The target is retinol dehydrogenase 13 from Fusarium, possibly just one domain of it: MDLTLTKSVENAAQEIKKVASRMHVLVNNAGVMCIPDRTLTELGIEAHFAINYVGHFLLTKLLAEHLRSPEASGRVINVSSSAHTVSPFRFGDPHFIRSSDLPPDQEPSREACRAFDIPWESGYSPLVAYAQSKTAVTLNARAISSGVLKDGITAFSGNPGGE

Our starting design, and first lead, is an 85-residue minibinder: MSLDRFERPSKSRSSLVRFIEENVSPEDRELIKEVLDQLSKGDLPDSVFVFLFADPDDDTVSVIILDDKKILIYRFTKDGLRFVR

The predicted pose of the binder on its target:
Amino acid sequence: MDLTLTKSVENAAQEIKKVASRMHVLVNNAGVMCIPDRTLTELGIEAHFAINYVGHFLLTKLLAEHLRSPEASGRVINVSSSAHTVSPFRFGDPHFIRSSDLPPDQEPSREACRAFDIPWESGYSPLVAYAQSKTAVTLNARAISSGVLKDGITAFSGNPGGE
Amino acid sequence: MSLDRFERPSKSRSSLVRFIEENVSPEDRELIKEVLDQLSKGDLPDSVFVFLFADPDDDTVSVIILDDKKILIYRFTKDGLRFVR
């Protein structure tokens, strides 16, 4: 399954549904990190965001009815990273198209930039692109648990390697 | 877009298993216990999606692992692991 291709994710969801009518646990574990140059999918989505968040959420949405089963509330486990603390989500520019002009709450703090050697005036940073994608993963778990995919699904996010 | 051209996040397998165990119900944890043991030992890929299905009436757990190249389906019964496709 290619997480950057909508049709590939749709086909994978169809294959999963053929195997079973119910899903107890979905673990969204696949991901990529620190791509050196800004890379966009064919849909214009930044690669970390596309792979680490968008593709996983699309799959989760397509499987929502299997997760909502009346007999057991399905659980979605989103694997994040401690790196999500490096950057908030860049709501105004998630794809690094604009090199500046985000509100301060959509960019790394000056302290984080110093600590991780991030040029705060730069357009694209591999670490920031990775970090914001994992912040999106964390926010998505909260959204699912608040009922964005209707009731009956509980989602969690966490940092298995970030202890 | 192929994931082979990109770096993958590094995670301890035992940390991933612990995280899954902490976030499933006690009932589901018991159903998937053998799957978690196989994942911890490195007998299952951890670089792809892991989907866990349980059927209490059939006493089976199906694990579907999606690679960017292939789909792997395993069934865990009380008699052990069987590869389906």

The site is broad. The binder's opening loop lies along target G31 to I35, and its first helix covers target V27, I77, V79 and P160. Its later strands meet the target helix carrying E15, I16 and V19. All structures here are predicted, and every effect on binding is a computed judgement of the interface, not a measurement.

We begin with K11E+A54V+L66V. In the binder's loops, K11 rests on target V79 and A54 has no steady partner, while L66, on the second strand, touches target M1. Computed binding falls sharply, and no reliable pose emerges. Reversing the lysine's charge or shortening the leucine could be responsible, but we cannot separate the swaps.

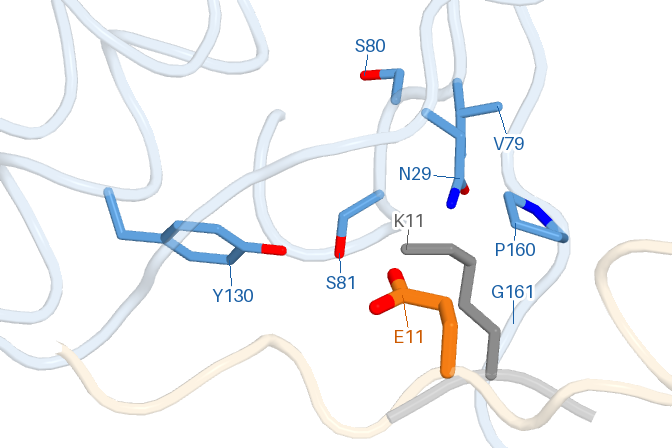
K11E near target N29, V79 and P160, with the old side chain gray, the new one orange and the target's residues blue. Each close-up shows one of several predicted models, with close polar atoms joined by dashes; the text follows the consensus of the predictions, so the two can differ.

Next comes L3M+F19Q+A54G. Binder L3, in the opening loop, touches target I51, and A54 lacks a partner. F19, in the first helix, spreads across target I77, V79, S157, G158 and P160. The predicted effect is strongly negative, with no dependable placement of the binder. Polar glutamine on that largely nonpolar patch is a plausible cause, though its companions may contribute.

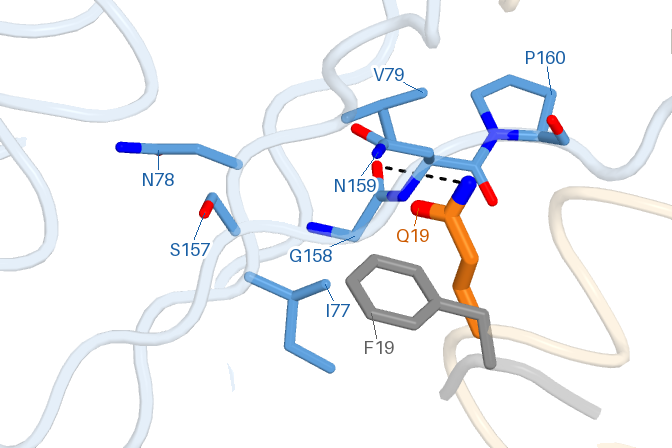
F19Q beside target I77, V79, G158 and P160.

R8N changes an opening-loop arginine that only grazes target G31, V32 and M33. Predicted binding is greatly reduced, and the pose becomes uncertain. Such light contacts do not explain so large a loss.

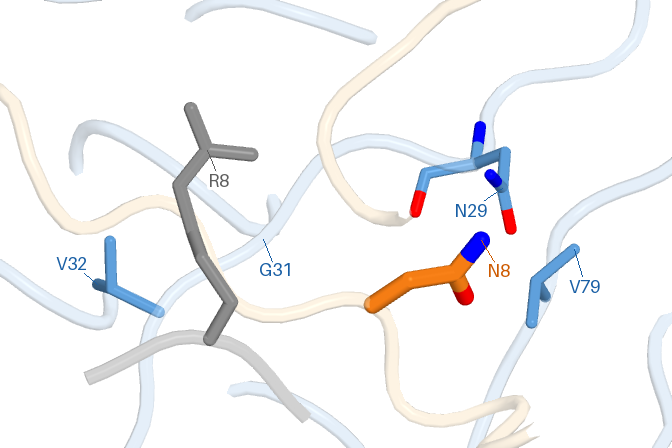
R8N, overlaid on the earlier pose, near target N29, G31 and V32.

Now consider S15T+F51I+F53S. Helix residue S15 touches target P160 and hydrogen-bonds to its backbone. F51, on the binder's first strand, brushes target M23 and V25, and F53, just beyond, brushes target A20 and R22. Predicted binding is essentially unchanged, so we keep the starting design. T15 still touches P160 but loses the bond, I51 settles against target I16, M23 and L26, and S53 bonds to the backbone of R22. Binder V48 also gains backbone bonds with target N29 and A30. Gains and losses may simply cancel.

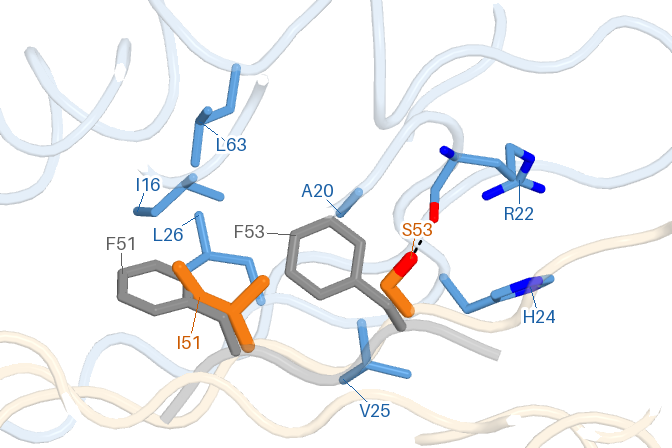
F51I+F53S among target I16, A20, R22 and L26.

D67F replaces a loop aspartate whose backbone hydrogen-bonds with that of target M1. The modelled interaction gets much weaker, leaving no trustworthy contacts to inspect. Phenylalanine could in principle make the same bond, so perhaps aspartate helps shape the loop that presents it.

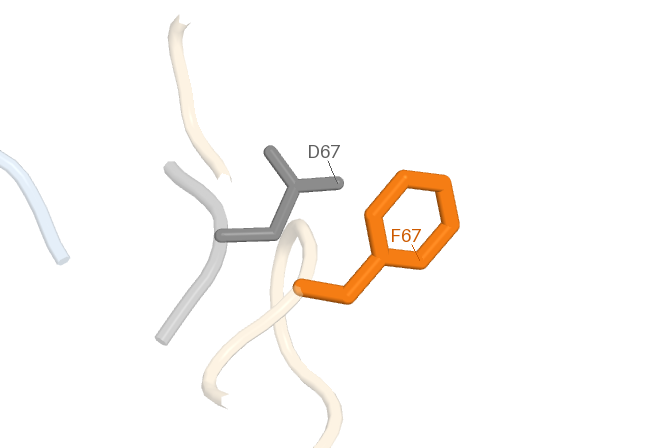
D67F, with no target residue near enough to draw.

In the first helix, I20D swaps a side chain that sits against target V27 and I77. This is expected to reduce affinity severely, and the binder finds no convincing position. The likely problem is burying a charge between hydrocarbon side chains that cannot compensate for lost water.

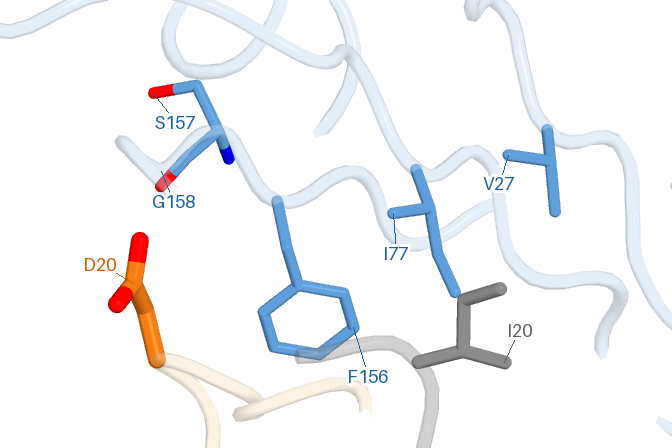
I20D, overlaid on the earlier pose, near target V27, I77 and F156.

F6L alters an opening-loop ring that contacts target V32, I35 and I51. Computed binding goes down steeply, and the complex has no reliable arrangement. Leucine is still hydrophobic, which suggests that the ring's size or flat shape matters.

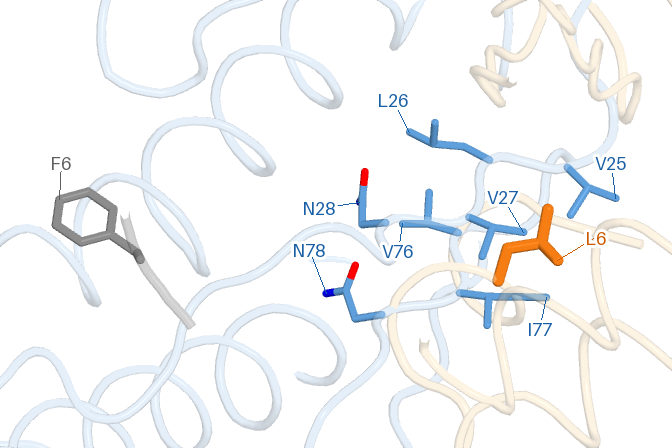
F6L, overlaid on the earlier pose, with target V25, V27 and I77.

With S47A, we turn to a loop serine just before the binder's first strand, in faint contact with target N29 and A30. Predicted binding is greatly improved, and this becomes the current lead. The backbone of A47 hydrogen-bonds to both residues. Binder L16 now reaches target N29 and binder D46 reaches target A30, although binder N23 loses its bond to target R75. Removing the hydroxyl may let the loop sit closer.

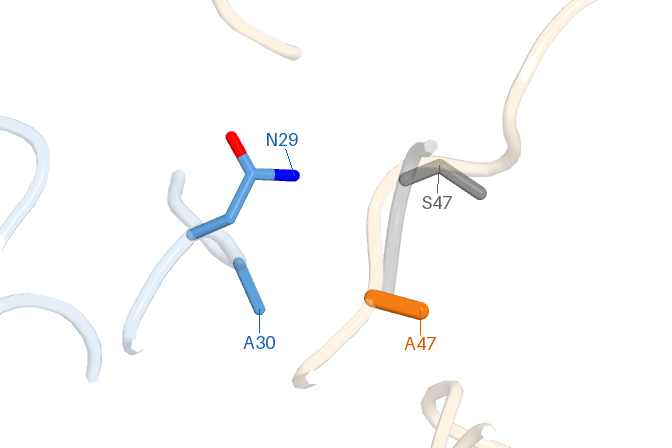
S47A next to target N29 and A30.

Next door, V48Q changes a first-strand valine that leans on target M1. The predicted effect is large and negative. Glutamine does find partners, touching target N28 and hydrogen-bonding to target H56 and the N29 backbone. However, binder D46 and A47 lose their hold on target A30 and G31. Accommodating the longer, polar side chain probably disturbs the neighbouring loop.

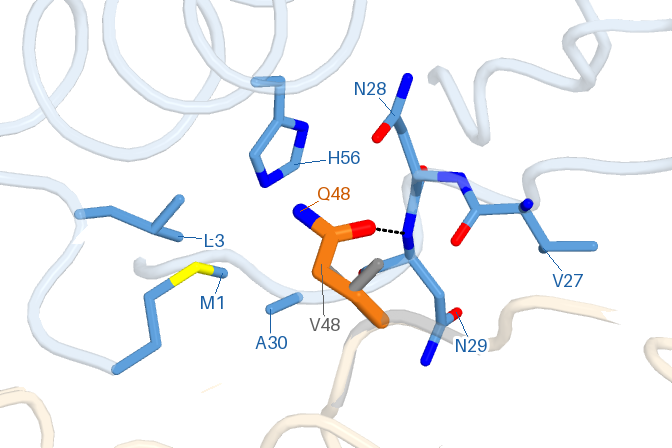
V48Q among target M1, N28, N29 and H56.

P9W replaces an opening-loop proline nestled against target G31, V32, M33 and Y130. The modelled interaction becomes far weaker, with no credible pose. Proline is compact and restrains the backbone, so tryptophan may both crowd the site and loosen the loop.

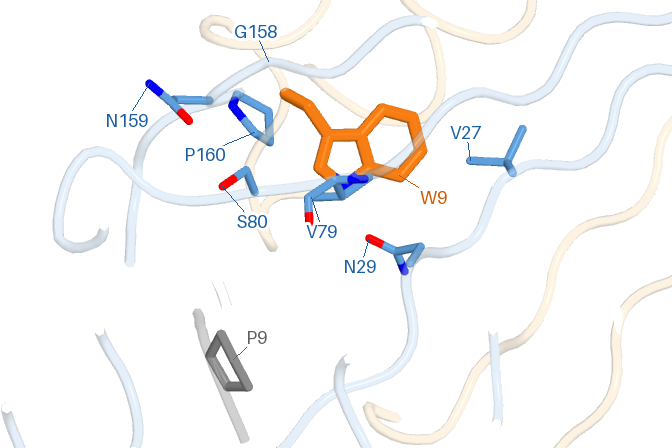
P9W, overlaid on the earlier pose, with target N29, V79 and P160.

F19I returns us to the helix ring spanning target I77, V79, S157, G158 and P160. Computed binding goes up, and the current lead now carries S47A+F19I. Isoleucine covers a narrower stretch, target G158, N159 and P160. Elsewhere, binder K11, P45 and F51 gain contacts with target P160, N29 and V27 respectively, while some others disappear, including the bond from binder A47 to target A30. A smaller hydrophobic side chain may seat the helix more comfortably.

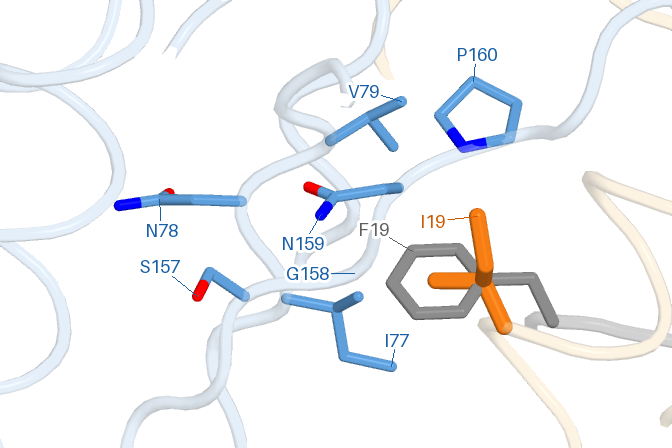
F19I beside target I77, V79, G158, N159 and P160.

At the binder's end, R85M changes a strand arginine that began in a salt bridge with target E15, but now only skims E15 and V19. The swap is expected to reduce affinity. Methionine makes no lasting contact, and the positive charge may have been useful near the glutamate even without close pairing.

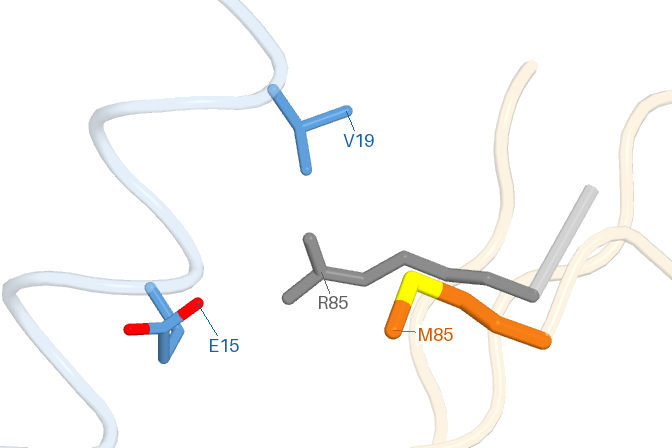
R85M near target E15 and V19.

A47F enlarges the loop alanine whose backbone bonds to target N29. Predicted binding is reduced. F47 bonds to the backbone of target A30 instead. Despite some gains elsewhere, binder P45 loses its bond to target N29, and binder S15 its bond to target G161. Taken with the serine result, this suggests a position suited to something both small and nonpolar.

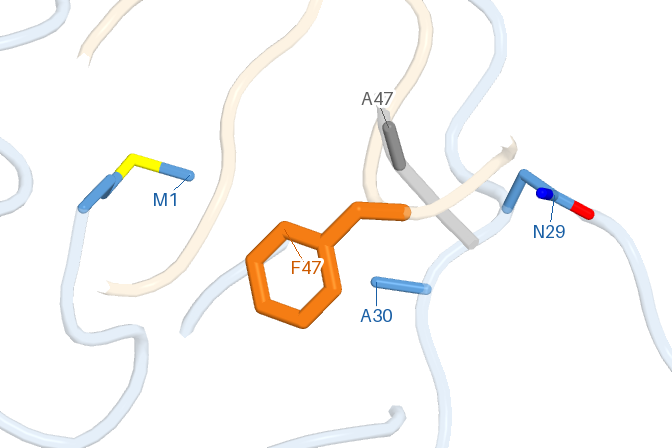
A47F with target M1, N29 and A30.

N23I swaps a helix asparagine that touches target I77 and F156 and, in the current lead, again bonds through its backbone to target R75. The modelled interaction gets weaker. Isoleucine touches the same residues without that bond, and binder L16, I20 and V24 lose contact with target N29, V27 and V25 respectively. The branched side chain may shift the helix. Notice that the bond from binder A47 to target A30 returns here, so it alone does not decide the outcome.

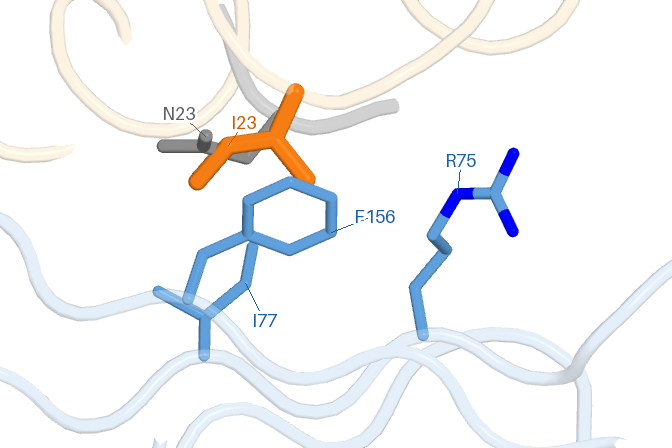
N23I against target R75, I77 and F156.

Now take S12T+L52F+F53K. Loop residue S12 touches target E163, strand residue L52 meets target A20 and M23, and F53 lies against target H24, bonding to it through the backbone. The predicted effect is positive, and these swaps are carried forward. T12 makes a backbone bond with target G161, F52 covers target V19 and A20, and K53 stays against H24 without the bond. The new ring may suit that nonpolar helix surface, but no swap can be credited individually.

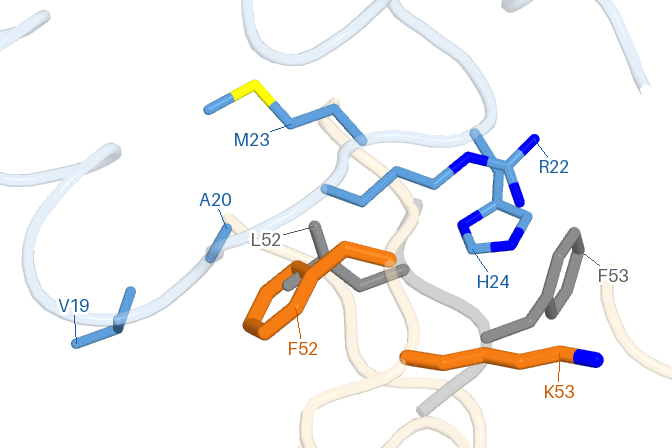
L52F+F53K near target V19, A20, M23 and H24.

The best design overall is therefore S12T+F19I+S47A+L52F+F53K, with predicted binding far above the start: MSLDRFERPSKTRSSLVRIIEENVSPEDRELIKEVLDQLSKGDLPDAVFVFFKADPDDDTVSVIILDDKKILIYRFTKDGLRFVR

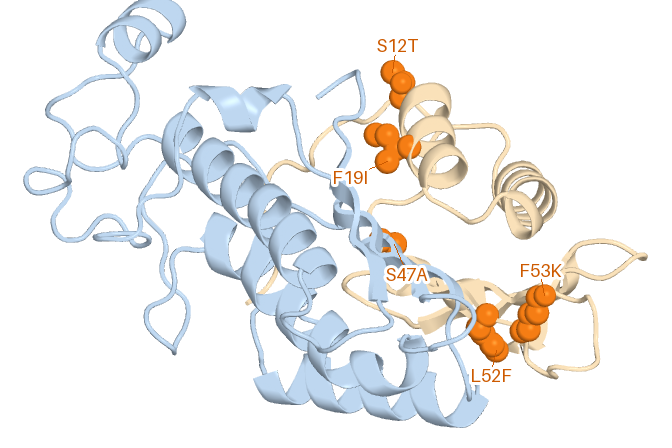
The whole final complex, with the target pale blue, the binder pale orange and the changed side chains as orange spheres.

So what does this target want? In the binder's opening loop, the predictions favor aromatic F6 and compact P9 around target V32, along with R8, whose role remains unexplained. In the helix, they favor isoleucine at 19 against target G158 to P160, hydrophobic I20 on target V27, and asparagine at 23. Near target N29, they favor small, nonpolar A47 and V48, leading into a strand whose backbone pairs with target H24, V25 and V27. Binder D67 and R85 are worth keeping, while T12, F52 and K53 are supported only as a group.

The predictions argue against bulky rings at binder positions 9, 47 and 67, negative charge at 20, and a long polar side chain at 48. They also warn against chasing a new hydrogen bond at the expense of the contacts around it.